# Tuning a minibinder against a LytTR family regulator

A methionine sits on a strand in the middle of this site, surrounded by phenylalanine and leucine side chains from the binder. It belongs to a LytTR family transcriptional regulator from Pseudogracilibacillus, the target of a 66-residue, three-helix minibinder.

Target sequence, possibly one domain of the protein: MDSSIVQHLFNNLYQLFPNTSSIAIADLDKFIYYKPSLDIDLKIKPGDTIHSETVTYKAITTKKRVKEYKGDTIFGVSYYAISQPIMMQKKIVGAMTAIFPREPRGLSIPYLTVRTSDRWVPIHFENIIFMEAQNRKTNVTSENRNGTHRYNLTELEIILPNNIFIRCHRSYIINLHQIREVHPDSHSTFILIMSDQSRVPVSQSYSKQLRNILGF

Starting binder: MYYFIYYFFDNADPDNAREFFSLLAQLLELLAKDPENRAEIERILRELKRVFRRIEREFERARRRQ

Backbone model:
């Protein structure tokens, strides 16, 4: 099939994506699809060989997802990329790579700044106990002070480190290091007792992830 | 909104993500093995679009609930 036909077919799929990152798809030998974004364009063309220093190459060779900052030596600009290997059962067949001008996580230091009644207060991640959805905002409960954040839980889940914070319910994100006890509740659900004695539910859809992380 | 692409790679429902990448694997094999089979290529691309839209709707629904 002509490469322009392949680009057209993939572009119909891509027009559902927001214009926030570039997308590349590769087989084992070459890029077969590339769509630039307004924010970043590496100027990849279908048919281009896969440079050995790219995250695409590393995802193919390691068969694992790769996330890296890349300097400007390969494509003339610095970027952040996430590459997912594409597997047929256990056989590598290619990779799909998202490309960003910088890492999408918005926080550069381990603090989340919350609003109190009259001021903004940065709270270190280690002091945050849990977060709860409220009217398109998020209530943040911590060891010393509480406040709100303008991002909803879905947005916070994206920008917060997932080795510290997990979503356990559509209405809650918790700090893993602040869990004291896990109590069974009903069929495949749990109640968490947090360090401040707060009781936070774990819904059925989030229970498997919690079990995996906590080893039970 | 630009967070959706990051969500897609890291936070999408595992069943939906598996279905998407399985279909993409099928497409890559078809392009290598039988690139002239336009009907089957277009079928797989339509299925990829359907799964992708499901992931997008789940992301947007989750955002609206808050």
């Amino acid at each position: 099939m002509d490469s322009s036909i392949v680009q057209h077919l993939f572009n119909n799929l891509y027009q559902l994506f927001p214009n926030t990152s570039s997308i590349a798809i590769a087989d084992l030998d070459k890029f077969i699809y590339y769509k630039p974004s307004l924010d970043i364009d590496l100027k990849i063309k279908p048919g281009d060989t896969i440079h050995s220093e790219t995250v695409t190459y590393k995802a193919i060779t390691t068969k694992k997802r790769v996330k890296e900052y890349k300097g400007d030596t390969i494509f003339g600009v610095s970027y952040y990329a996430i590459s997912q290997p594409i597997m047929m059962q256990k056989k590598i067949v290619g990779a799909m790579t998202a490309i960003f001008p910088r890492e999408p996580r918005g926080l550069s230091i381990p603090y989340l700044t919350v609003r109190t009644s009259d001021r903004w207060v940065p709270i270190h991640f280690e002091n945050i106990i849990f977060m709860e959805a409220q009217n398109r905002k998020t209530n943040v409960t911590s060891e010393n002070r509480n406040g709100t954040h303008r991002y909803n839980l879905t947005e916070l889940e994206i920008i917060l480190p997932n080795n510290i914070f997990i979503r356990c319910h559509r209405s809650y994100i918790i700090n893993l290091h602040q869990i004291r006890e896990v109590h069974p509740d009903s069929h495949s659900t749990f109640i968490l007792i947090m360090s401040d004695q707060s009781r936070v539910p774990v819904s059925q859809s989030y229970s498997k992830q919690l079990r995996n992380i906590l080893g039970f | 909104m630009y967070y959706f692409i990051y969500y897609f790679f890291d936070n999408a429902d595992p069943d939906n993500a598996r279905e998407f990448f399985s279909l993409l694997a099928q497409l890559l094999e078809l392009l290598a093995k039988d690139p002239e089979n336009r009907a089957e290529i277009e079928r797989i691309l339509r299925e990829l679009k359907r799964v992708f839209r499901r992931i997008e709707r789940e992301f947007e629904r989750a955002r609206r609930r808050q």

The structures and binding effects below are all computed, so treat them as plausible estimates rather than measurements.

## 1. L28R

Binder L28, on helix 2, rests against target I86 and V93. With arginine here, predicted affinity falls sharply, and the starting design remains the current lead. The mutant cannot be placed reliably on the target, so there are no new contacts to read. The likely problem is a charge forced against hydrophobic side chains.

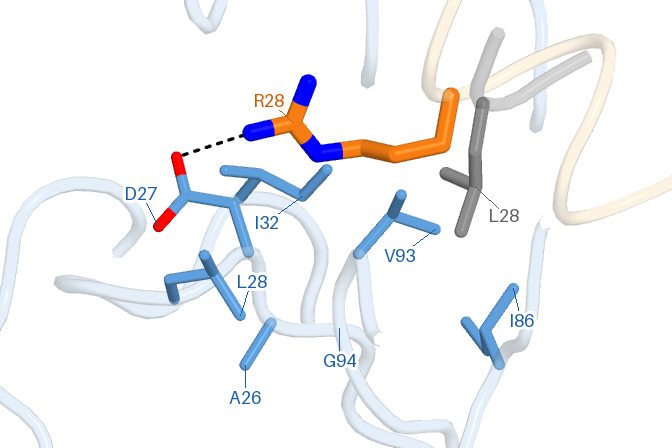
L28R, with the old side chain in gray, the new one in orange, and target residues including I32, I86 and V93 in blue. In every panel, a dashed line is a polar contact in that particular model; the text goes by what most predictions agree on, which may be fewer bonds.

## 2. R63K

Near the end of helix 3, binder R63 hydrogen-bonds through its backbone to target N152. Predicted affinity is essentially unchanged, and the swap is not kept. Lysine makes the same bond and retains the positive charge, which probably explains the tolerance.

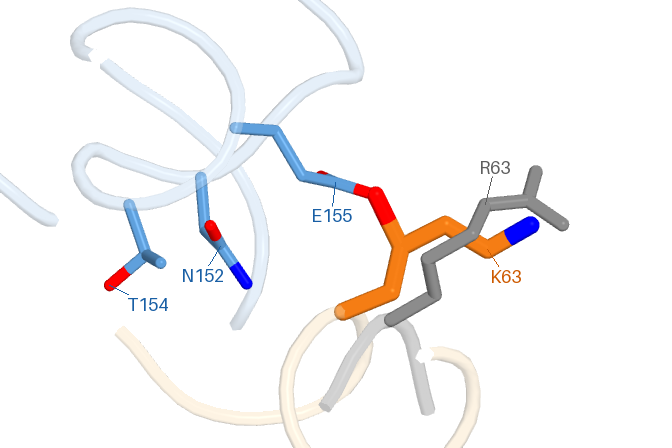
R63K beside target N152, T154 and E155.

## 3. F8A

Binder F8, on helix 1, has no consistent partner on the target. Trimming it to alanine is computed to be unfavorable, so F8 stays. Alanine finds no partner either, while binder F20 loses target M96 and binder K49 loses target L13. Direct contacts don't explain the result, but the ring may help position its neighbors.

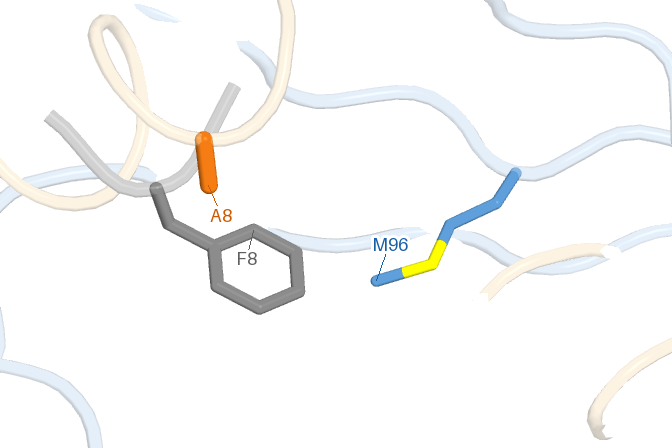
F8A with target M96.

## 4. F9K+L27I

Binder F9, on helix 1, lies against target I82, Q84, M96 and A98, and its backbone hydrogen-bonds to target R65. Binder L27, on helix 2, touches target F10. Predicted affinity is lower for the pair, and neither swap is kept.

The isoleucine still reaches target F10, but the lysine only grazes target K67, and the binder shifts. Losing the ring's packing is the likelier cause, though this mutant cannot separate the swaps.

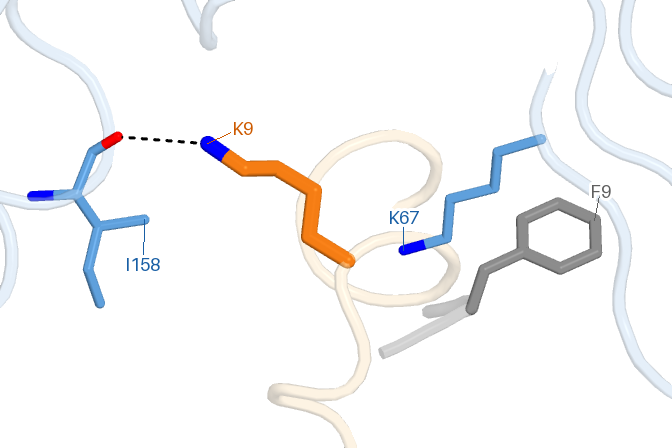
F9K with target K67 and I158, the old binder overlaid on the new pose.

## 5. R38A

On helix 3, binder R38 only brushes target M1 and I5. Alanine leaves predicted affinity about where it was, and the current lead stands. The new residue makes no lasting contact, and the binder shifts, trading some contacts for others. The arginine seems to contribute little in this design.

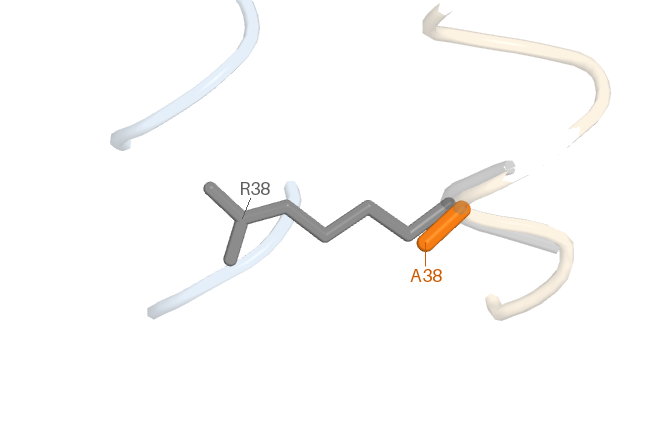
R38A, with the old binder overlaid on the new pose and no target residue near enough to draw.

## 6. I41Y

Binder I41, also on helix 3, sits against target M1 and L9. The swap is computed to be roughly neutral and is left behind. Tyrosine has no stable target contact, and the pose moves. Apparently the packing at this edge is dispensable, or the rearrangement makes up for it.

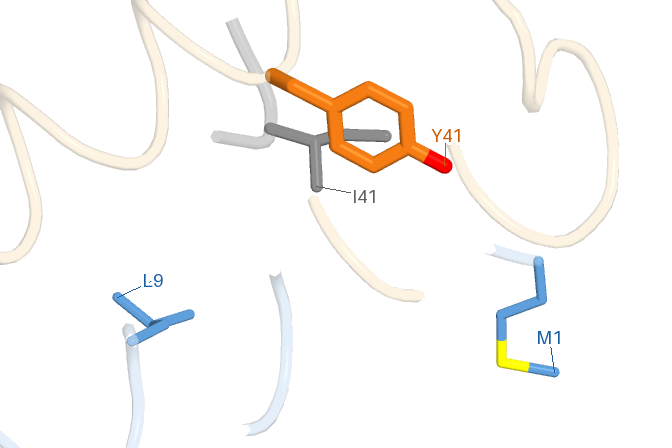
I41Y near target M1 and L9.

## 7. D10E

Binder D10, on helix 1, forms salt bridges with target R65 and K67. With glutamate, predicted affinity rises substantially, and this mutant becomes the current lead.

E10 keeps both salt bridges and now also packs against target K67 and I82. The extra methylene probably lets the side chain lie along nonpolar surface while its carboxylate still reaches the positive charges. Even a conservative swap can matter when it changes reach.

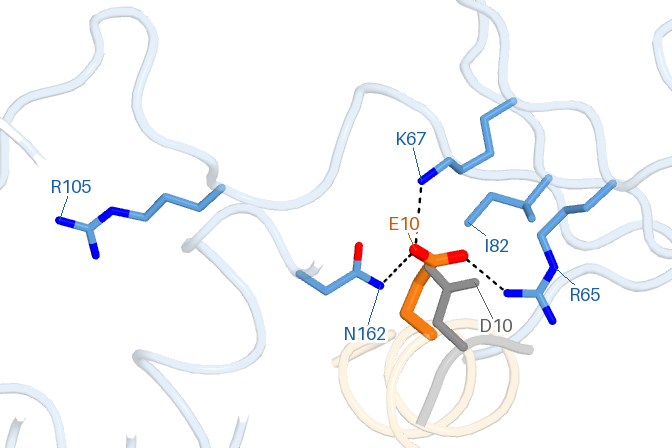
D10E among target residues including R65, K67 and I82.

## 8. I5T+Q26L

In the current lead, binder I5 on helix 1 contacts target S21, and binder Q26 on helix 2 skims target M88. Predicted affinity decreases, so both swaps are dropped.

The threonine hydrogen-bonds to target S21 and touches target F17 and F100, while the leucine settles against target M88. However, the binder shifts, and its F20 loses target M96, among other changes. Those losses may outweigh the local gains, but neither swap can be blamed alone.

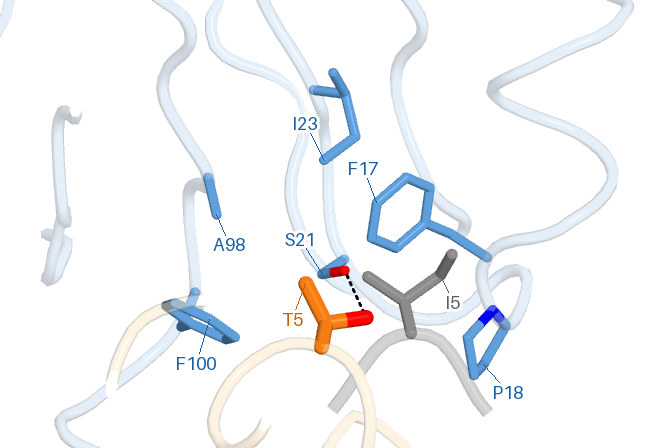
I5T with target residues including F17, S21 and F100.

## 9. A62N

Binder A62, late in helix 3, makes glancing contact with target T154 and R167. Asparagine is computed to be unfavorable and is not kept. It gains no steady partner, and in the shifted pose binder E10 loses both its salt bridge to target R65 and its packing against target I82. A larger polar group may fit poorly here, with effects that reach helix 1.

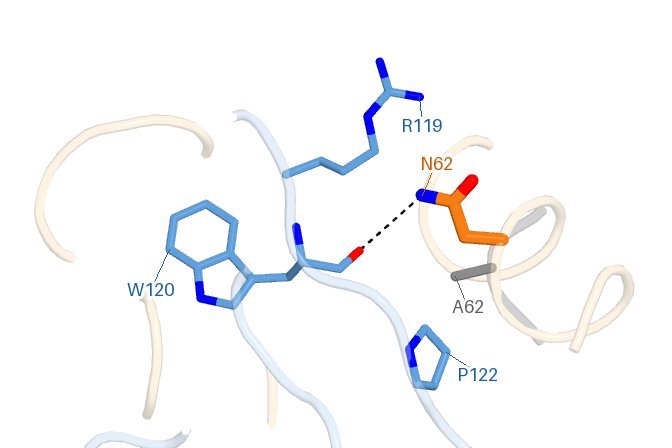
A62N with target R119, W120 and P122, the old binder overlaid on the new pose.

## 10. Y6T+F9S

On helix 1, binder Y6 contacts target I82, F100, P104 and I158, while binder F9 covers the adjoining patch around target M96. Predicted affinity is far lower, and the current lead is unchanged. No dependable pose emerges. Small hydroxyl side chains presumably cannot fill the space the rings leave, although each swap's share is unknown.

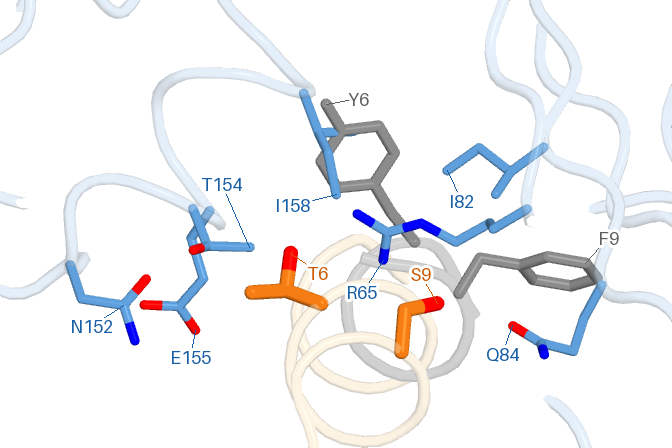
Y6T+F9S with target residues including R65, I82, Q84 and I158.

## 11. E36T

Binder E36, in the loop between helices 2 and 3, lies near another negative charge, target D2. Predicted affinity hardly moves, and E36 stays. Threonine removes the pairing and lightly touches target I5. Any repulsion was probably weak, perhaps because water screens it.

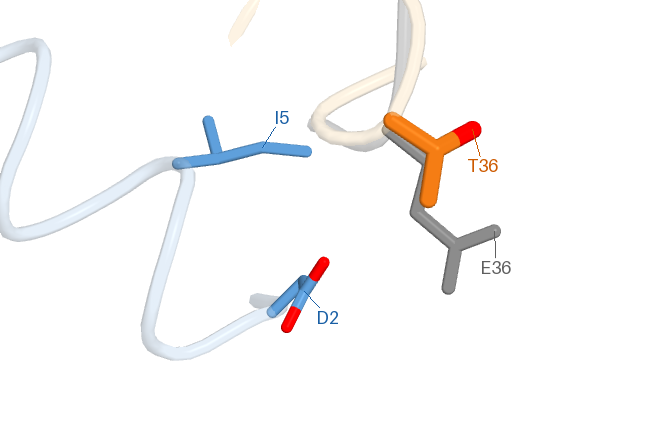
E36T near target D2 and I5.

## 12. L31N

Binder L31, on helix 2, only just reaches target I32. The mutant is about level with the current lead in predicted affinity and is not carried forward. Asparagine makes faint contact with target M1 and V6. This position seems peripheral enough to accept a polar residue.

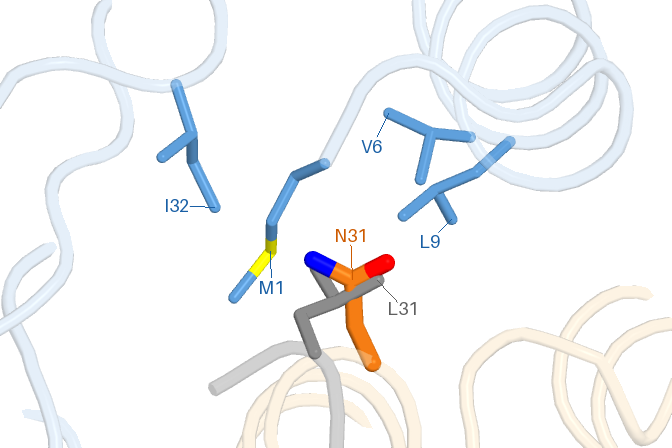
L31N with target M1, V6, L9 and I32.

## 13. F9K

This time lysine alone replaces binder F9, the ring lying across target I82, Q84, M96 and A98. Predicted affinity falls steeply, and the swap is rejected. The mutant has no trustworthy pose, consistent with a patch that prefers an aromatic ring to a charge. The drop is larger than in mutant 4, but that design both carried L27I and lacked D10E, so the difference has no single explanation.

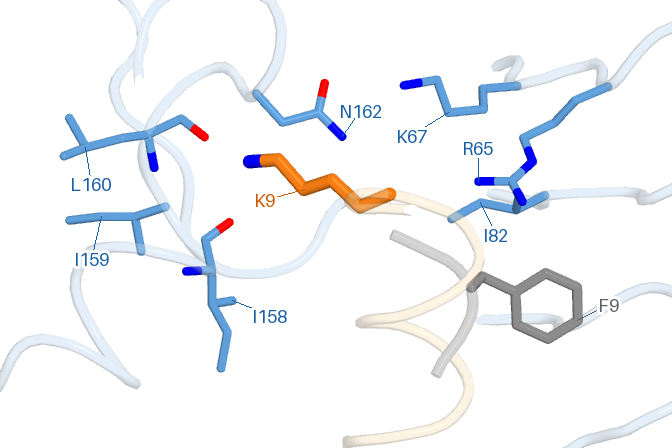
F9K overlaid on the earlier design's pose, with target residues including R65, K67 and I82.

## 14. F20L

Binder F20, on helix 2, leans on target M96. Predicted affinity decreases with leucine, so F20 is retained. The smaller side chain makes no persistent contact. Binder L24 also loses target M96, and binder E10 loses target I82, despite some gains elsewhere. Hydrophobicity alone seems insufficient without the ring's reach.

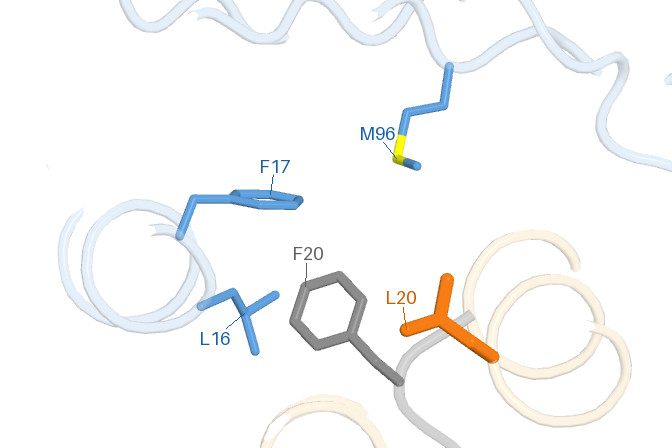
F20L with target L16, F17 and M96.

## 15. F9Y+A17Q

Binder F9 occupies the patch formed by target I82, Q84, M96 and A98, whereas binder A17, on helix 2, has no regular target contact. Predicted affinity increases, and both swaps join the current lead.

Y9 preserves the ring's contacts, adds packing against target R65 and hydrogen-bonds to the backbone of target M96. Binder Q17 hydrogen-bonds to target R65. Adding polar bonds while keeping the aromatic packing plausibly explains the gain, but either swap or both could be responsible.

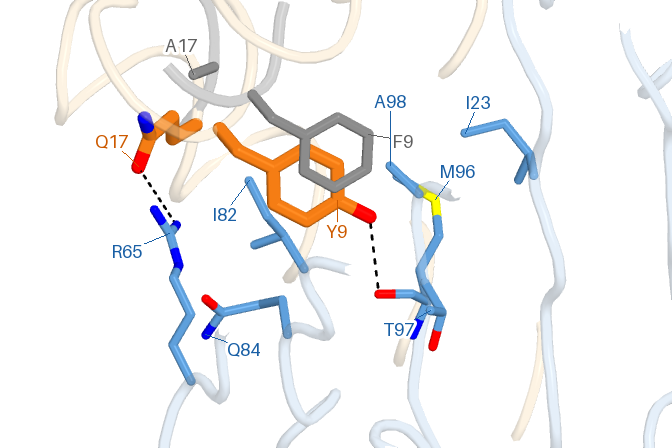
F9Y+A17Q with target residues including R65, I82, Q84 and M96.

## What this target wants

The best design overall is F9Y+D10E+A17Q, with a confidently modelled interface and much higher predicted affinity than the start.

Final binder: MYYFIYYFYENADPDNQREFFSLLAQLLELLAKDPENRAEIERILRELKRVFRRIEREFERARRRQ

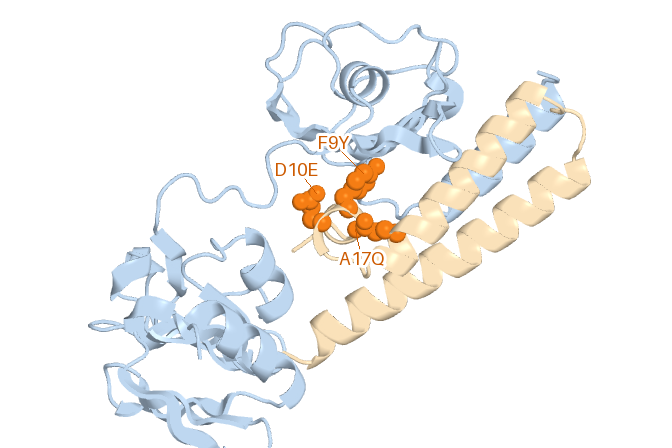
The final complex, with the target in pale blue, the binder in pale orange and the side chains changed by F9Y+D10E+A17Q as orange spheres.

The predictions favor an aromatic and hydrophobic core over the target's strands. On the binder, that means a ring at position 9 facing target I82 and M96, phenylalanine at 20, and a nonpolar residue such as leucine at 28 against target I86 and V93. Binder F8 is worth keeping, and probably Y6 too, though it was never changed alone.

Beside that core, target R65 and K67 are best met by glutamate at binder position 10, the clearest single gain in predicted affinity. Binder Y9 and Q17 are favored as a pair. The swaps tried at binder positions 31, 36, 38, 41 and 63 make little computed difference.

The predictions argue against positive charge at binder positions 9 and 28, shrinking the core rings, and A62N or I5T+Q26L, both of which shift the pose and cost contacts elsewhere.